Biochemist: The target is alkaline phosphatase from the Bacillus cereus group, possibly just one domain of it: MTKQTERMLNRCKSIYLFIRNKGDVTTKELQEEYNVCQRTIQRDLRILQHNGLVFYDNCGNWKITDRKVKVA

The starting antibody Fv is: VH: QVQLVESGGGVVQPGRSLRLSCAASGFIFSIYRMHWVRQAPGKGLEWVALILLQSSNKYYADSVKGRFTISRDNSKNTVYLQVNTLRAEDTALYYCARVLMRRGKGDDDSMDYWGQGTLVTVSS VL: QSVLTQPPSVSAAPGQMVTISCSGSSSLIDSNPFSWYQHLPGTAPKLLIYDNNKRPSGIPDRFSGSKSGTSVTLGITGLQTGDEADYYCGTLDKSRRVFVFGGGTKLTVL

Structural biologist: All the structures and effects here are computed predictions of the binding interface, not measurements.

Biochemist: Numbering each chain sequentially, with target residues unprefixed, the first candidate has H:Q54T and H:R102K. What happens?

Structural biologist: H:Q54 in CDR-H2 packs against Y34, and the backbone of H:R102 in CDR-H3 hydrogen-bonds to K22. The pair is expected to enhance affinity and becomes the incumbent. Both contacts persist, so they don't explain the gain.

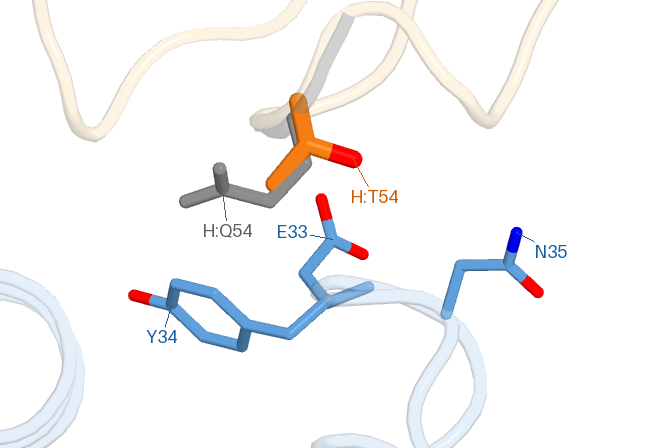
H:Q54T beside E33, Y34 and N35, with the old side chain gray, the new one orange and target residues blue. In every panel, a dashed line is a polar contact in that particular model; the text goes by what most predictions agree on, which may be fewer bonds.

Biochemist: What about H:R33I with H:S56T?

Structural biologist: H:R33 in CDR-H1 forms a salt bridge with E33, and H:S56 hydrogen-bonds to N35. This candidate is predicted to bind far more weakly, and no reliable pose emerges. Isoleucine cannot balance the glutamate's charge, a plausible cause, though threonine may contribute.

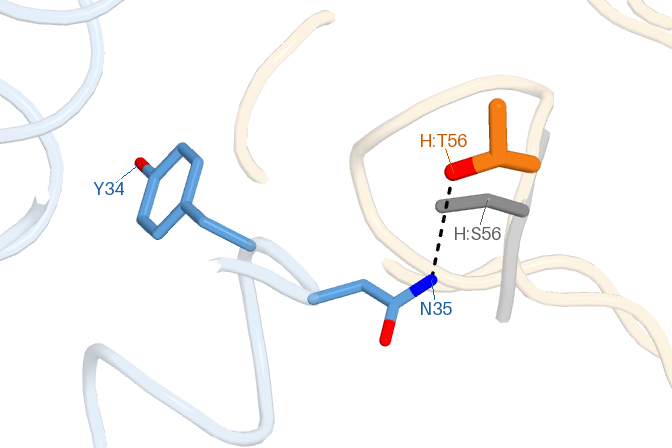
H:S56T with target residues Y34 and N35.

Biochemist: And H:I31L, H:M101F and H:K102S together?

Structural biologist: H:I31 lies against L17, F18 and N21, H:M101 against F18, N21 and K22, and H:K102 makes the backbone bond to K22. A large drop in affinity is expected, and the antibody's placement becomes uncertain. Reshaping two side chains around F18 may spoil their fit against that helix.

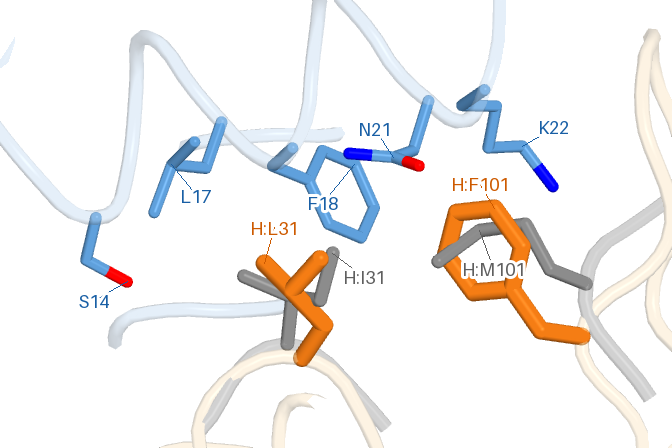
H:I31L and H:M101F with S14, L17, F18, N21 and K22.

Biochemist: Suppose H:M101L is the only edit?

Structural biologist: That replaces the same methionine on F18, N21 and K22. Predicted affinity is about unchanged, so the incumbent stays. Leucine keeps F18 and N21 but loses K22, suggesting that a similarly sized aliphatic side chain suffices.

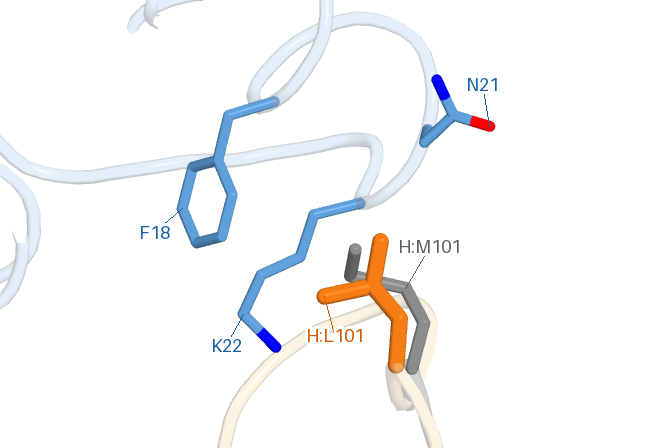
H:M101L with F18, N21 and K22.

Biochemist: How does H:S30R fare?

Structural biologist: The serine, in CDR-H1, only grazes S14. With arginine the antibody is predicted to bind more tightly, and the edit is kept. The longer side chain packs against S14, which seems to outweigh bringing a positive charge near K13.

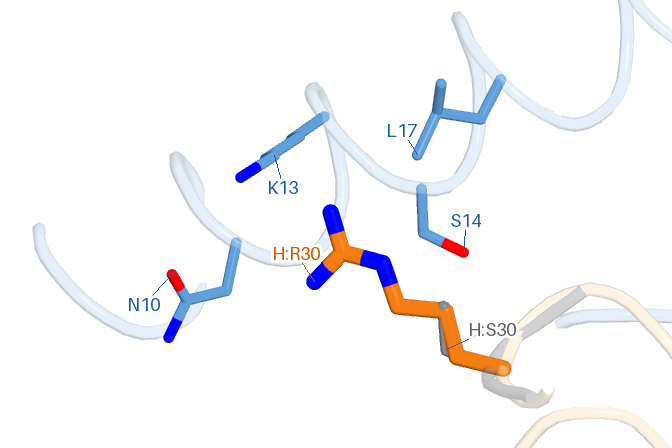
H:S30R with N10, K13, S14 and L17.

Biochemist: Next, H:R33K with H:G104L?

Structural biologist: H:R33 pairs with E33, and H:G104 in CDR-H3 hydrogen-bonds through its backbone to K22. These edits are expected to reduce affinity sharply, leaving no trustworthy pose. Lysine keeps the charge but lacks arginine's reach and geometry, while leucine may forbid a backbone shape that glycine allows. Either could be responsible.

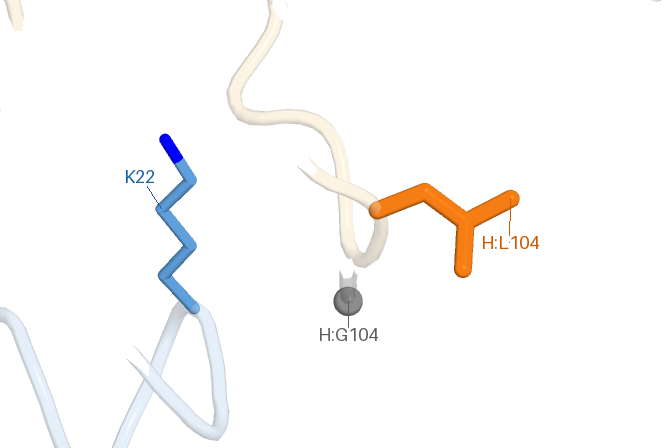
H:G104L with target residue K22.

Biochemist: What do H:R33N, H:L52N and H:L53K do?

Structural biologist: Besides the arginine bridging to E33, they replace two CDR-H2 leucines: H:L52 rests on E32, and H:L53 on F18, E33 and Y34. Much weaker binding is predicted, with no dependable binding geometry. Giving up a charge pair and nonpolar packing at once is probably too costly.

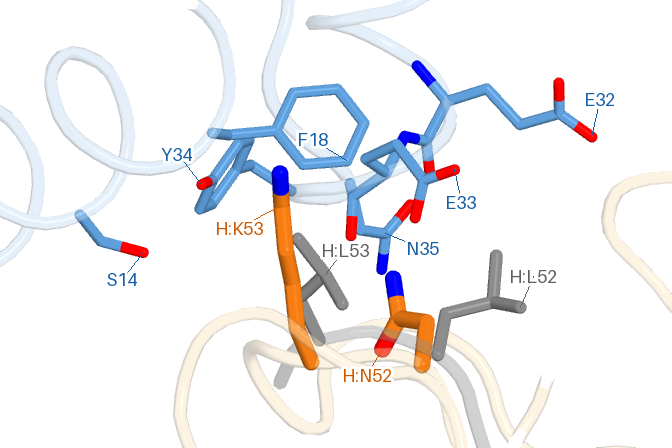
H:L53K and H:L52N, laid onto the earlier design's pose, with S14, F18, E32, E33, Y34 and N35.

Biochemist: How about H:S55N, H:M101L and L:R97K?

Structural biologist: H:S55 has no consistent target contact, H:M101 covers F18, N21 and K22, and L:R97 in CDR-L3 forms a salt bridge with E32. The trio is expected to enhance affinity and becomes the incumbent. Lysine preserves the bridge, leucine packs on F18 and N21, asparagine finds no steady partner, and H:S56 loses its hydrogen bond to N35. Leucine alone changes little, so the other edits or the combination probably matter, for reasons the contacts don't show.

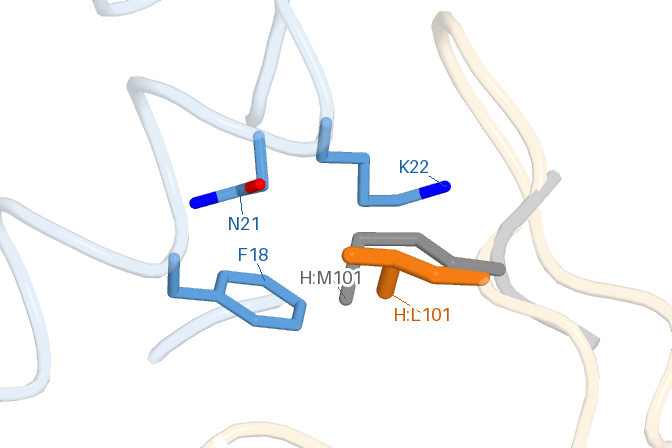
H:M101L with F18, N21 and K22.

Biochemist: Now H:L53W, H:R103Q and H:G106R?

Structural biologist: H:L53 packs on F18, E33 and Y34, with a backbone bond to E33. H:R103 hydrogen-bonds to the backbone of R20 and N21 and leans on K22, while the H:G106 backbone bonds to K22 and E29. The candidate is predicted to bind much more weakly, and its pose is unresolved. Tryptophan may crowd the leucine's site, or the other edits may distort CDR-H3.

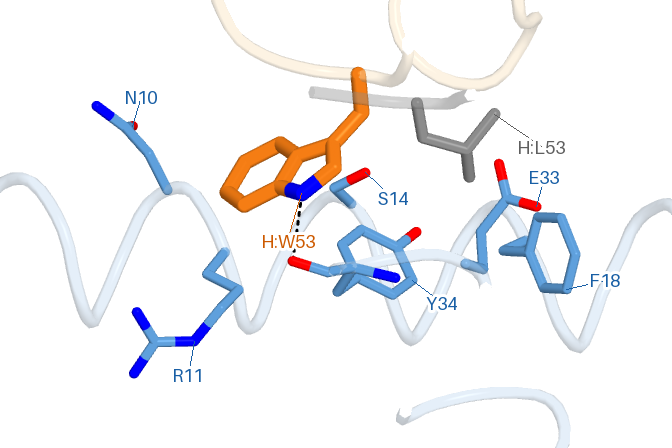
H:L53W with N10, R11, S14, F18, E33 and Y34.

Biochemist: What follows from H:L101W, H:R103N and H:G104Q?

Structural biologist: H:L101 sits on F18 and N21, H:R103 contacts R20, N21 and K22, and H:G104 bonds to K22. Expected affinity falls steeply. Tryptophan packs on F18 and K22, asparagine loses steady contact, and glutamine merely brushes D24 and E29. H:I31 gains contact with K22, but the backbone bonds to it from positions H:102, H:104 and H:106 all disappear, suggesting that CDR-H3 has shifted.

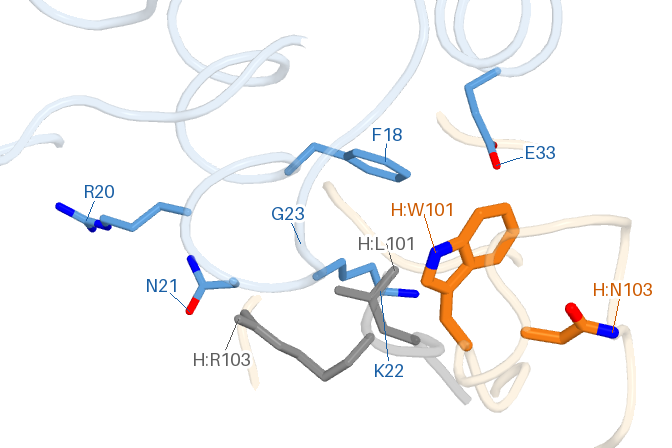
H:L101W and H:R103N with F18, R20, N21, K22, G23 and E33.

Biochemist: And H:R30Q, H:M111F and L:R96L?

Structural biologist: H:R30 packs on S14 and, in the incumbent, hydrogen-bonds to the N10 backbone, while lying near K13. The other two, in CDR-H3 and CDR-L3, make no lasting target contact. Tighter binding is predicted, and all three carry forward. Glutamine gives up the N10 bond but keeps S14, presumably without the repulsion from K13. The other new residues stay off the target, though they might help by shaping the loops.

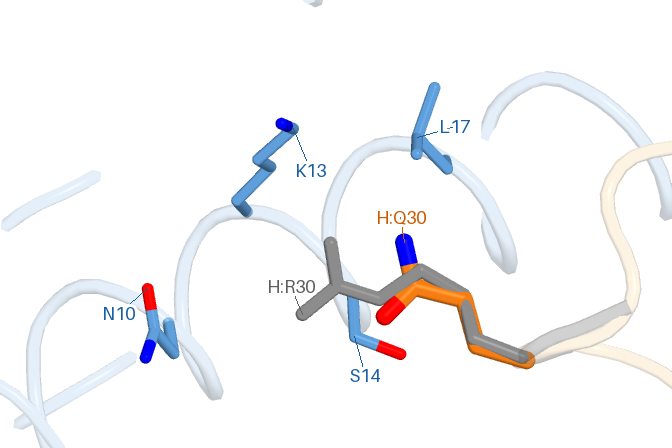
H:R30Q with N10, K13, S14 and L17.

Biochemist: What about H:R103I with H:G106S?

Structural biologist: In this incumbent, H:R103 only skims N21 and K22, and H:G106 skims K22 and E29. The pair is expected to reduce affinity. The replacements also make only faint contact, serine with K22 alone, and H:I28 loses its packing on L17. An indirect effect through loop shape seems possible.

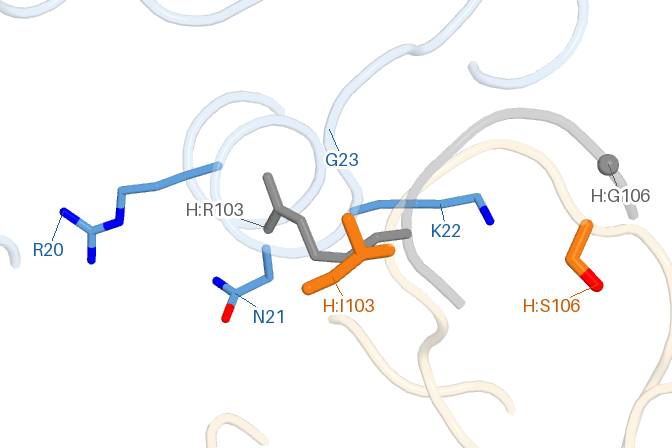
H:G106S and H:R103I with R20, N21, K22 and G23.

Biochemist: Take H:L53I, H:N57D and H:K105R.

Structural biologist: H:L53 has its packing on F18, E33 and Y34 and its backbone bond to E33. H:N57 bonds to the E32 backbone and rests on N35, while H:K105 hardly reaches N61. This candidate is predicted to bind far more weakly. Arginine gains contacts with D24, T26, C59 and N61, and isoleucine keeps the packing, but the E33 backbone bond goes. Aspartate bonds to N35 instead of E32, and H:L52 and H:S56 lose packing. A negative charge near two glutamates may unsettle CDR-H2, as may isoleucine's branching.

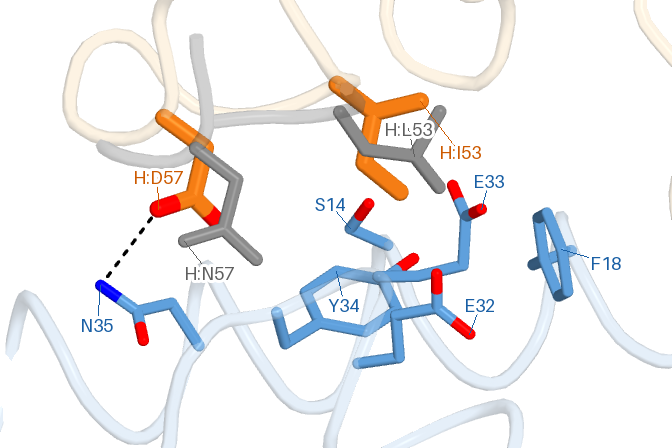
H:L53I and H:N57D with S14, F18, E32, E33, Y34 and N35.

Biochemist: And H:L53N by itself?

Structural biologist: It replaces that same leucine amid F18, E33 and Y34, and is expected to reduce affinity. Asparagine still packs on E33 and Y34, with a backbone bond to E33, but loses F18. Nonpolar contact with that ring is probably part of leucine's value.

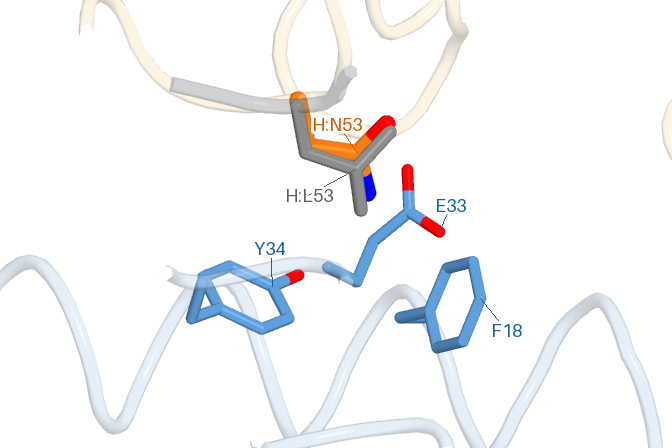
H:L53N with F18, E33 and Y34.

Biochemist: How do H:L101D, H:K102T and L:K97L fare?

Structural biologist: H:L101 now contacts F18, N21 and K22, the H:K102 backbone bonds to K22, and L:K97 pairs with E32. The prediction is much weaker binding. Aspartate retains only K22, threonine loses steady contact, and leucine scarcely meets E32. H:I31 and H:Y32 pick up K22, while H:Q30, H:L52 and H:T54 lose packing. Losing both the cover on F18 and a salt bridge likely shifts the whole interface.

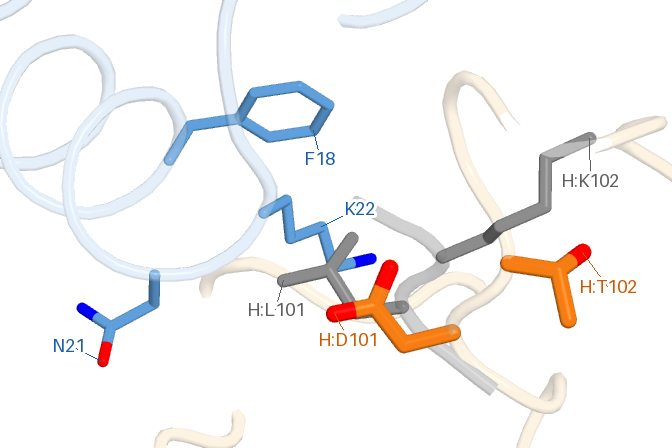
H:L101D and H:K102T with F18, N21 and K22.

Biochemist: What does H:T54Y do?

Structural biologist: The threonine packs against Y34. This single edit is expected to reduce affinity greatly. Tyrosine keeps Y34 and reaches R11, and H:S56 regains its hydrogen bond to N35, so the contacts don't account for the loss. Perhaps the ring is too bulky here.

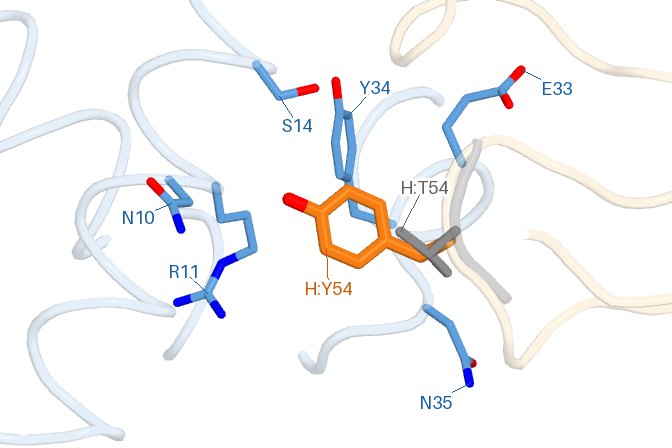
H:T54Y with N10, R11, S14, E33, Y34 and N35.

Biochemist: Which design comes out best overall?

Structural biologist: The incumbent carrying H:S30Q, H:Q54T, H:S55N, H:M101L, H:R102K, H:M111F, L:R96L and L:R97K relative to the start. It is predicted to bind far more tightly than the starting antibody, with a confidently modelled interface.

Its sequence is: VH: QVQLVESGGGVVQPGRSLRLSCAASGFIFQIYRMHWVRQAPGKGLEWVALILLTNSNKYYADSVKGRFTISRDNSKNTVYLQVNTLRAEDTALYYCARVLLKRGKGDDDSFDYWGQGTLVTVSS VL: QSVLTQPPSVSAAPGQMVTISCSGSSSLIDSNPFSWYQHLPGTAPKLLIYDNNKRPSGIPDRFSGSKSGTSVTLGITGLQTGDEADYYCGTLDKSLKVFVFGGGTKLTVL

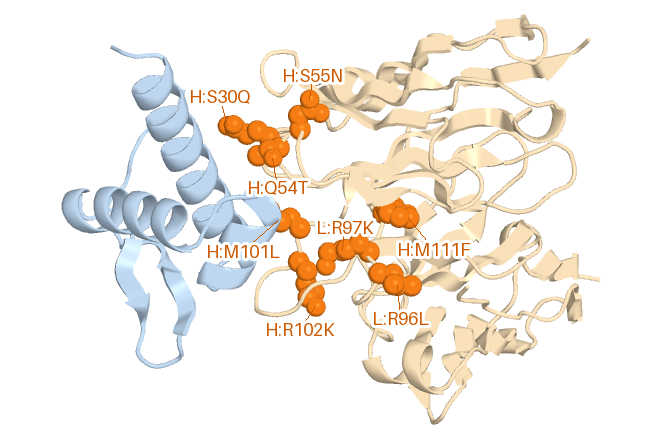
The whole final complex, with the target pale blue, the antibody pale orange and side chains that differ from the start as orange spheres.

Biochemist: So what does this target want from a binder?

Structural biologist: The predictions favor medium-sized aliphatic side chains around F18: isoleucine at H:31, leucine at H:53, and leucine or methionine at H:101. They favor positive partners for the glutamates, with arginine at H:33 for E33 and lysine or arginine at L:97 for E32. H:L52 and H:N57 support that region, and a compact threonine at H:54 suits Y34. At H:30, a longer polar side chain reaches S14, perhaps best uncharged beside K13. CDR-H3 holds K22 largely through its backbone, which argues for keeping H:G104 and H:G106.

They disfavor tyrosine at H:54 and asparagine at H:53, each seen alone. On the weaker evidence of combined edits, they also disfavor replacing H:R33, putting aromatics or charges beside F18, and adding an acid near E32. Extra contacts do not by themselves bring tighter predicted binding.